# Antibody Fv variants against the S4 domain of YtzG

The target was the S4 RNA-binding domain of YtzG, an uncharacterized RNA pseudouridine synthase from Bacillus subtilis.

Target sequence (residues unprefixed below): MRLDKLLANSGYGSRKEVKAVVKAGAVMIDGKPAKDVKEHVDPDTQEVTVYGEPVDYREFIYLMM

Starting Fv (heavy chain H: and light chain L:, each numbered sequentially): VH: QVQLVQSGAEVKKPGASVKVSCKAFGYDVTRRAMHWVRQAPGQGLEWVGWISFYKGETNYAQKFQGRVTMTRDTSISTAYMELSRLRSDDTAVYYCARLNPPRGAFDIWGQGTMVTVSS VL: DIQMTQSPSSVSASVGDRVTIACRASESIDIILNWYQQRPGKAPQLLIYAADRLQSGVPSRFSGSGSGTDFTLTINSLQPEDFATYYCQQLWSSPATFGGGTKLEIK

Backbone model:
């Protein structure tokens, strides 16, 4: 799925705020800085962190269903 | 109640090291990071870096790279910052602070630890 | 590093006044700008995040505005408890950096 969708659905704000944290270099995918908010990630096999804190995508999916 | 409690004031000589602790209360640290910010007497605020409790990852301001080491002990909800090769301009109050990642801001601060470096 | 420049360095004002504090970033930081209040002898406290969003429990007389490089903090109807130093801070790029502070003195 797209990184910006993952972050927005995980409570990291609107498109503007999500773009800002990626731009700040605060978002890591498997320990490497995310390059673009449109970048694709697989939350089942890749680990996403924001300022060193893991994103809990699975809980948001259950709550949204 | 969410609270960060830091170790007491320290007086050190130039060339020594200091290790400051920050214990978290009222929230689970296991997936969180802890930031460190310092303030020299009568001066502004300066970011030092962060450590994640999650996997022990660290990120240090370039100014401190090679002199600062951050560690954590998850079992006691405590983060540590050690600064080596101290000099007089390292005299400051050292704060730990929790970042709120959705807000991109430090929402909880420790009370501060005064570190005085003097001969 | 992104440098944050605050002005004025100090301001003296009366209870009930409107006070405006400026913060300028050396390059665009979009809206990733926070404001903190620090009372004498205390740790900083978050007032405003994302340039204009009020932190929970902060009185509505505080407001923030701006984007890009120029930001302001406004205190409407200044109260005695607003005597403090105010810092802007960016988290757009590592390292996080703070402005030099503005000391607000109540006459």

All structures and effects were computed, with each outcome decided by a prediction of the interface rather than by an experiment.

## Trial 1: H:Tyr54Arg

H:Tyr54Arg greatly underperformed the starting design, the initial reference, in silico. In CDR-H2, the tyrosine had hydrogen-bonded to Glu47 and lain against Glu47 and Pro54. Arginine could in principle pair with Glu47, but the variant could not be placed reliably on the target. The site may need a hydrophobic surface against Pro54.

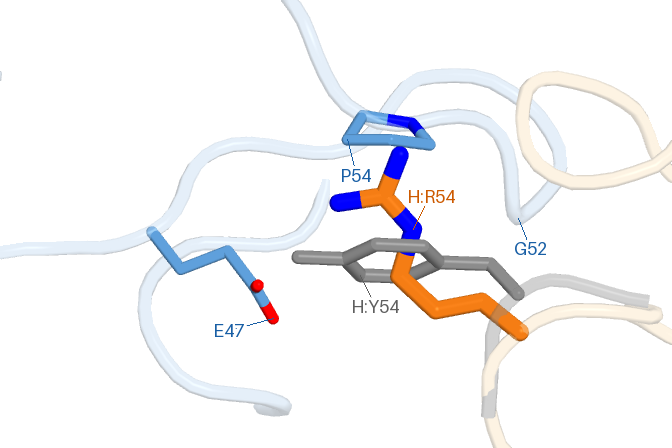
H:Tyr54Arg overlaid on the reference pose near Glu47, Gly52 and Pro54, with the old side chain gray, the new one orange and target residues blue. The close-ups each come from a single predicted structure, whose polar contacts are dashed; the text follows the consensus of the predictions, so the two can differ.

## Trial 2: L:Ile31Thr

L:Ile31Thr was expected to hurt and was dropped. The CDR-L1 isoleucine had rested against Lys16 in a target helix. Smaller, more polar threonine may cover the lysine's aliphatic stem less well, although the modelled complex was too uncertain to show this.

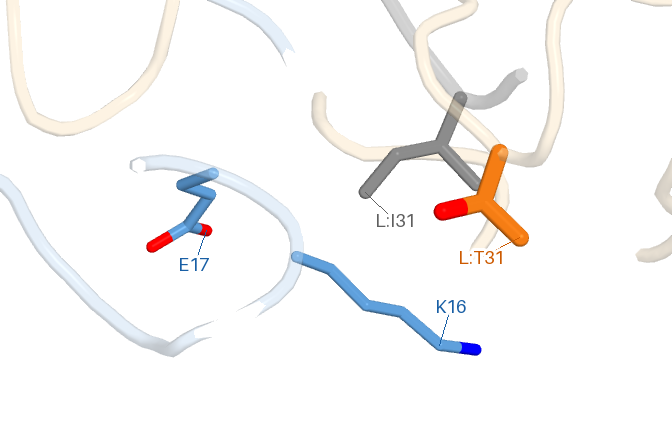
L:Ile31Thr beside Lys16 and Glu17.

## Trial 3: H:Leu99Ile

H:Leu99Ile underperformed by a wide margin in silico, leaving the reference unchanged. The CDR-H3 leucine had contacted Tyr51, and no dependable arrangement emerged with isoleucine. Because the two are isomers, the position of the side-chain branch probably mattered.

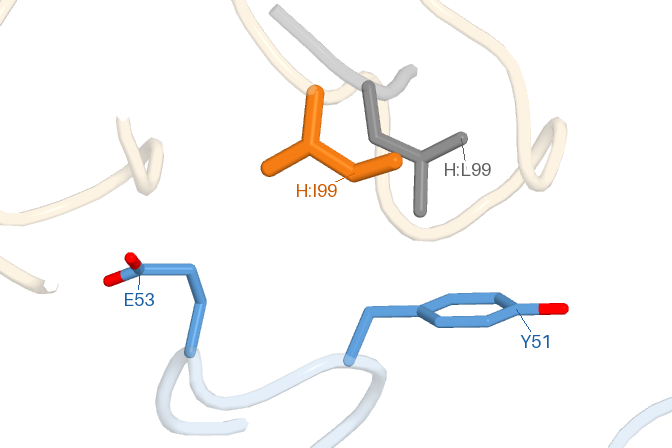
H:Leu99Ile beside Tyr51 and Glu53.

## Trial 4: H:Pro101Ser

H:Pro101Ser strongly outperformed the reference in silico and replaced it. The CDR-H3 proline had touched Tyr12 and Glu53. Serine hydrogen-bonded to both and fitted against Val50, Tyr51 and Glu53. Elsewhere, H:Ala33 gained packing against Glu53, and L:Asp30 reached Ala20 and formed a salt bridge with Lys23, while H:Trp50 lost Tyr51 and H:Ser52 lost Gly52. The new hydroxyl, release from proline's rigid ring, or both may have contributed.

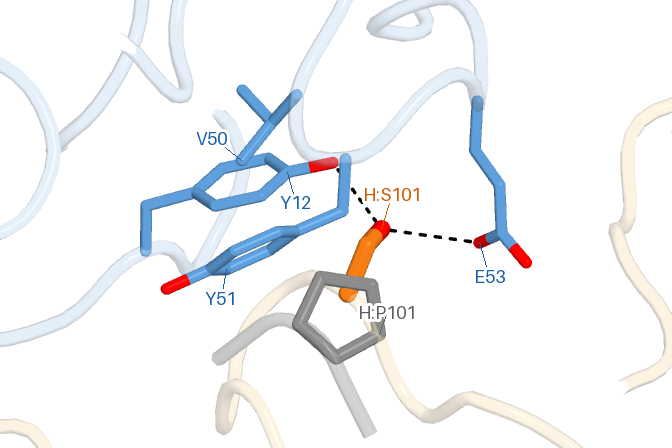
H:Pro101Ser among Tyr12, Val50, Tyr51 and Glu53.

## Trial 5: H:Ala33Asp

H:Ala33Asp was expected to hurt severely and was not kept. The CDR-H1 alanine had sat against Glu53 and hydrogen-bonded to it through its own backbone. The variant gave no trustworthy complex, plausibly because it put a second carboxylate beside that glutamate.

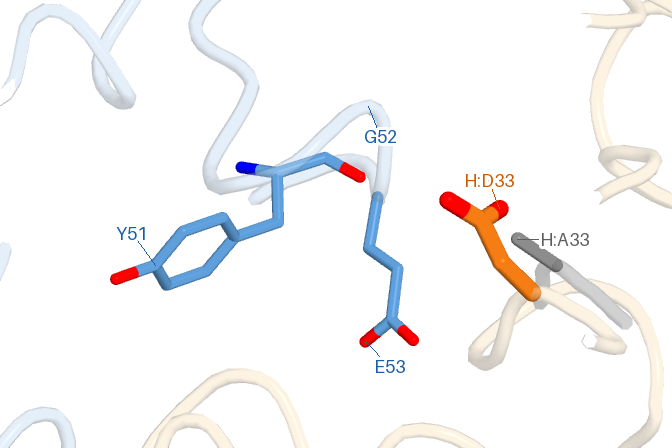
H:Ala33Asp near Tyr51, Gly52 and Glu53.

## Trial 6: L:Ile32Val

L:Ile32Val greatly underperformed in silico and was discarded. Isoleucine in CDR-L1 had spanned Ala20 and Val21 on the helix, whereas valine, one carbon smaller, reached only Ala20. The L:Asp30 salt bridge to Lys23 also disappeared, and H:Ser101 traded packing against Val50 and Tyr51 for Tyr12, although H:Ser52 regained its hydrogen bond to Gly52. Reaching Val21 may help seat the wider interface.

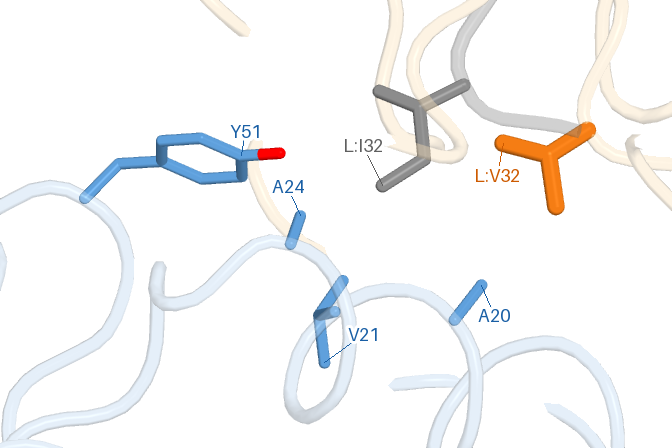
L:Ile32Val with Ala20, Val21, Ala24 and Tyr51.

## Trial 7: H:Leu99Ile + H:Gly104Ala

Together, H:Leu99Ile + H:Gly104Ala were expected to hurt greatly, and neither was retained. In CDR-H3, the leucine had leaned on Tyr51, which the glycine only grazed. The variant's placement was uncertain. H:Leu99Ile alone had been very damaging in trial 3 and could account for the result, leaving the alanine's effect unknown.

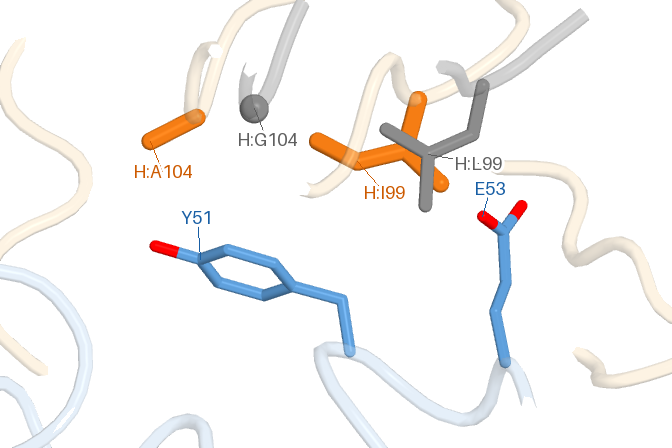
H:Leu99Ile + H:Gly104Ala near Tyr51 and Glu53.

## Trial 8: H:Arg32Asp

The charge reversal H:Arg32Asp underperformed in silico, so the reference stood. The CDR-H1 arginine had lain against Glu53 and formed a salt bridge with it. Aspartate instead placed a like charge nearby, making repulsion a likely cause. H:Ser101 also lost its hydrogen bond to Glu53 and its packing against Val50 and Tyr51, while gaining a hydrogen bond to the Val50 backbone.

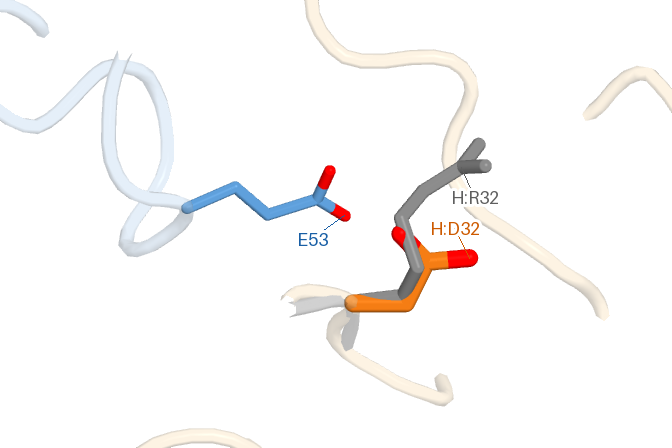
H:Arg32Asp beside Glu53.

## Trial 9: H:Tyr54Trp + H:Ser101Ala

H:Tyr54Trp + H:Ser101Ala outperformed the reference in silico, and both edits were carried forward. Tryptophan kept the hydrogen bond to Glu47 and the contact with Pro54 but no longer packed against Glu47. Alanine lost both of serine's hydrogen bonds and touched only Glu53. These contacts did not explain the gain, and neither edit could be credited alone. The serine hydroxyl nevertheless appeared dispensable in this combination.

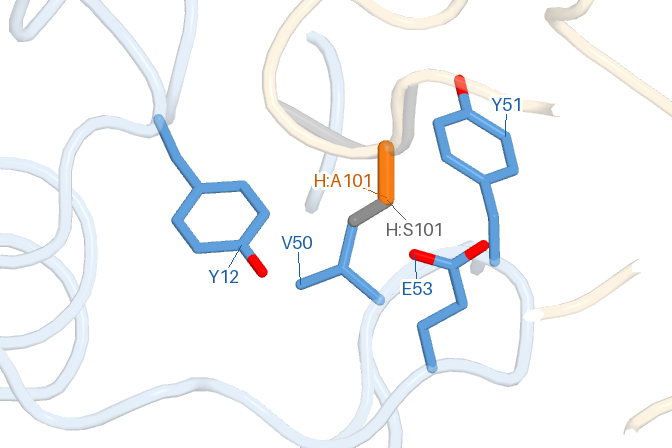
H:Ser101Ala among Tyr12, Val50, Tyr51 and Glu53.

## Trial 10: L:Ile32Leu

L:Ile32Leu was expected to be roughly neutral and was not adopted. Like isoleucine, leucine contacted both Ala20 and Val21. Set against the valine result, this suggested that reach mattered more than branching here.

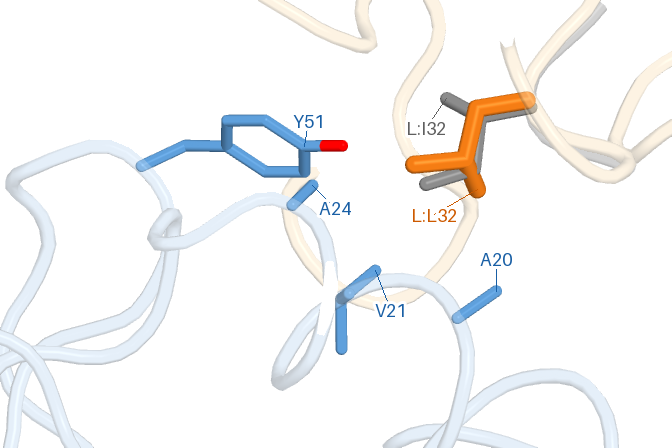
L:Ile32Leu with Ala20, Val21, Ala24 and Tyr51.

## Trial 11: H:Ala101Trp

In silico, H:Ala101Trp underperformed severely and was rejected. Tryptophan exchanged alanine's contact with Glu53 for Tyr12, Val21, Val50 and Tyr51. H:Trp50 and H:Ser52 recovered their starting contacts, but H:Pro102 lost Tyr12, and L:Asp30 lost Ala20 and its salt bridge to Lys23. Although it touched more of the target, the bulky ring probably forced a less favorable overall fit.

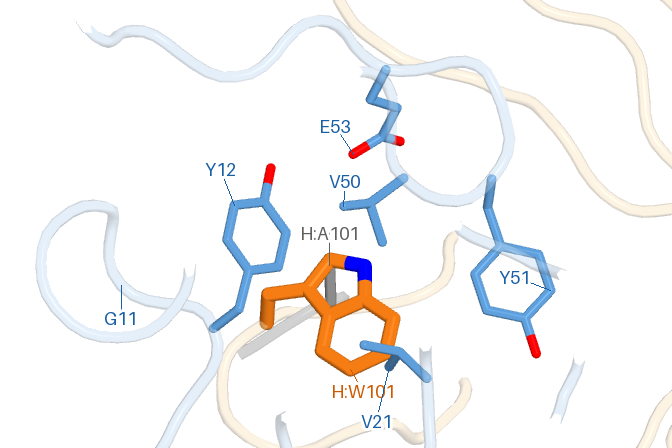
H:Ala101Trp with Gly11, Tyr12, Val21, Val50, Tyr51 and Glu53, the reference binder overlaid on the variant's pose.

## Trial 12: H:Ala33Val

H:Ala33Val was expected to help, and the variant became the reference. Valine preserved the backbone hydrogen bond and packing with Glu53 and added contact with Gly52, while H:Leu99 also reached Glu53. A modestly larger nonpolar group seemed to fill space beside this target loop without the charge that aspartate had brought.

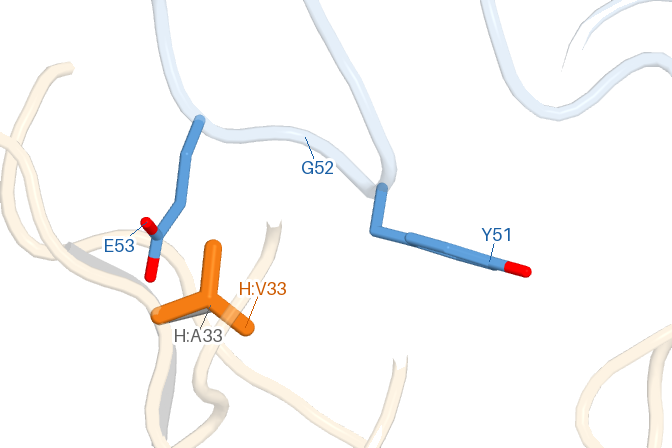
H:Ala33Val near Tyr51, Gly52 and Glu53.

## Trial 13: H:Leu99Arg

H:Leu99Arg heavily underperformed in silico, so leucine stayed. Leucine had contacted Tyr51 and Glu53, but arginine kept only Tyr51 and formed no salt bridge with the glutamate. H:Ala101 also lost Glu53, while H:Pro102 gained Gly11. Together with the isoleucine result, this suggested a site suited to both leucine's shape and its nonpolar character.

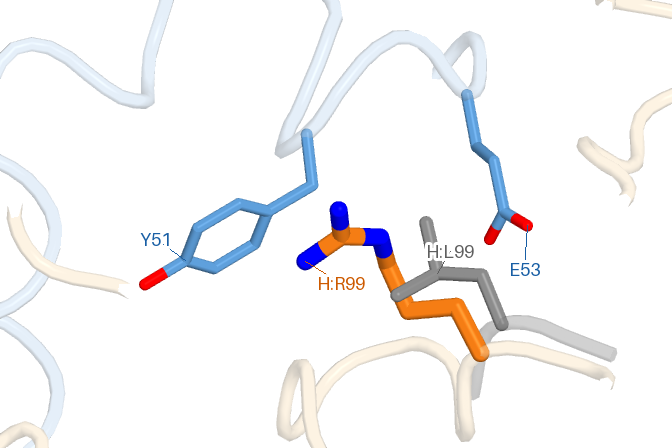
H:Leu99Arg beside Tyr51 and Glu53.

## Trial 14: L:Ile32Leu + L:Asp52Gln

L:Ile32Leu + L:Asp52Gln roughly matched the reference in silico and did not replace it. Leucine again preserved contact with Ala20 and Val21. In CDR-L2, aspartate had only brushed Lys16, and glutamine made similarly marginal contact with Glu17, so that position appeared peripheral.

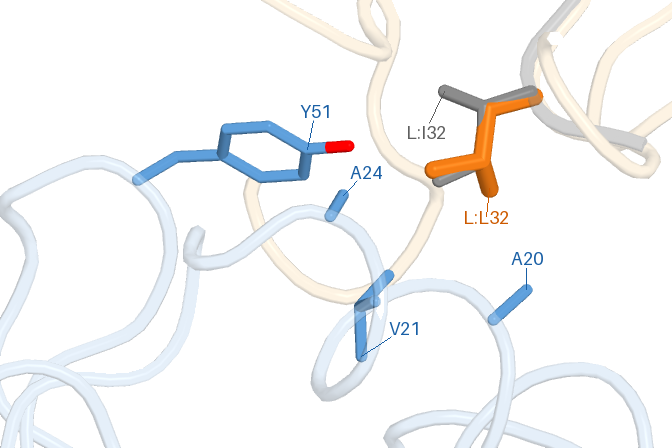
L:Ile32Leu near Ala20, Val21, Ala24 and Tyr51.

## Trial 15: H:Trp54Leu

H:Trp54Leu was expected neither to help nor to hurt appreciably, and tryptophan was retained. In this reference, tryptophan contacted Pro54 but no longer hydrogen-bonded to Glu47. Leucine supplied the same contact, suggesting that a hydrophobic side chain sufficed without an aromatic ring.

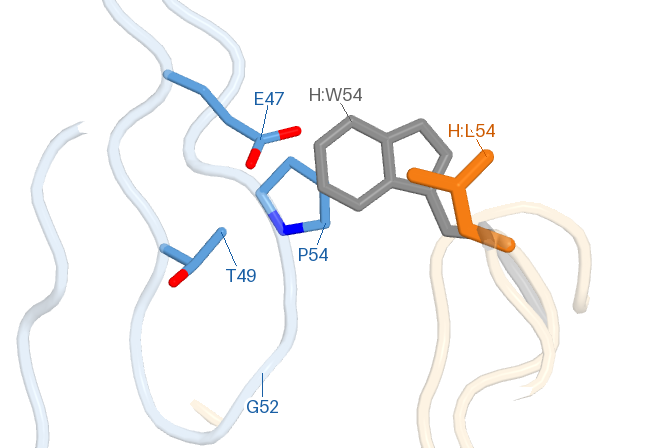
H:Trp54Leu with Glu47, Thr49, Gly52 and Pro54.

## H:Ala33Val + H:Tyr54Trp + H:Pro101Ala

The best design overall was the reference from trial 12, which differed from the start by H:Ala33Val + H:Tyr54Trp + H:Pro101Ala. It far outperformed the start in silico, and its interface was predicted with confidence.

Final sequence: VH: QVQLVQSGAEVKKPGASVKVSCKAFGYDVTRRVMHWVRQAPGQGLEWVGWISFWKGETNYAQKFQGRVTMTRDTSISTAYMELSRLRSDDTAVYYCARLNAPRGAFDIWGQGTMVTVSS VL: DIQMTQSPSSVSASVGDRVTIACRASESIDIILNWYQQRPGKAPQLLIYAADRLQSGVPSRFSGSGSGTDFTLTINSLQPEDFATYYCQQLWSSPATFGGGTKLEIK

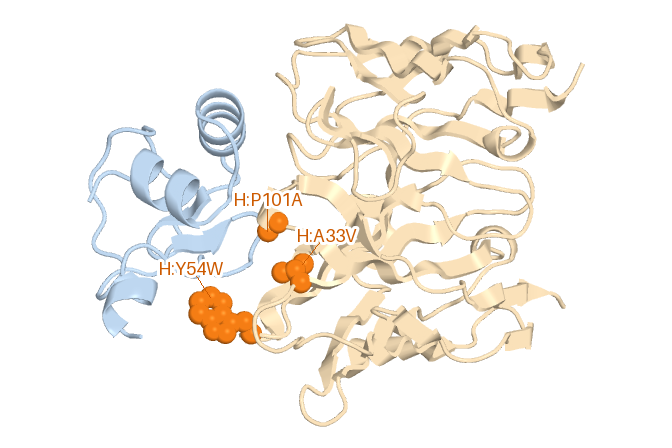
The whole final complex, with the target pale blue, the binder pale orange and the side chains of H:Val33, H:Trp54 and H:Ala101 as orange spheres.

## What the predictions favored

The predictions favored a heavy chain fitted closely around the target loop from Tyr51 to Pro54. Around Glu53, they preferred a positive charge at H:Arg32, a compact nonpolar group at H:Val33 and a small residue such as alanine or serine at H:101. Leucine at H:99 suited Tyr51 better than either alternative tried. H:54 was more permissive, accepting tyrosine, tryptophan or leucine against Pro54.

On the target helix, the predictions favored aliphatic side chains with enough reach: isoleucine at L:31, and isoleucine or leucine at L:32 to cover Ala20 and Val21. The final model also held salt bridges from H:Lys55 to Glu47, L:Asp30 to Lys23 and L:Arg53 to Glu17, with L:Leu91 against Tyr51 and L:Trp92 against Lys23 and Ala24, although none of these positions was varied.

The changes to avoid, according to the predictions, were acidic residues beside Glu53, arginine at H:54 or H:99, isoleucine at H:99, proline or tryptophan at H:101, and smaller side chains at L:31 or L:32.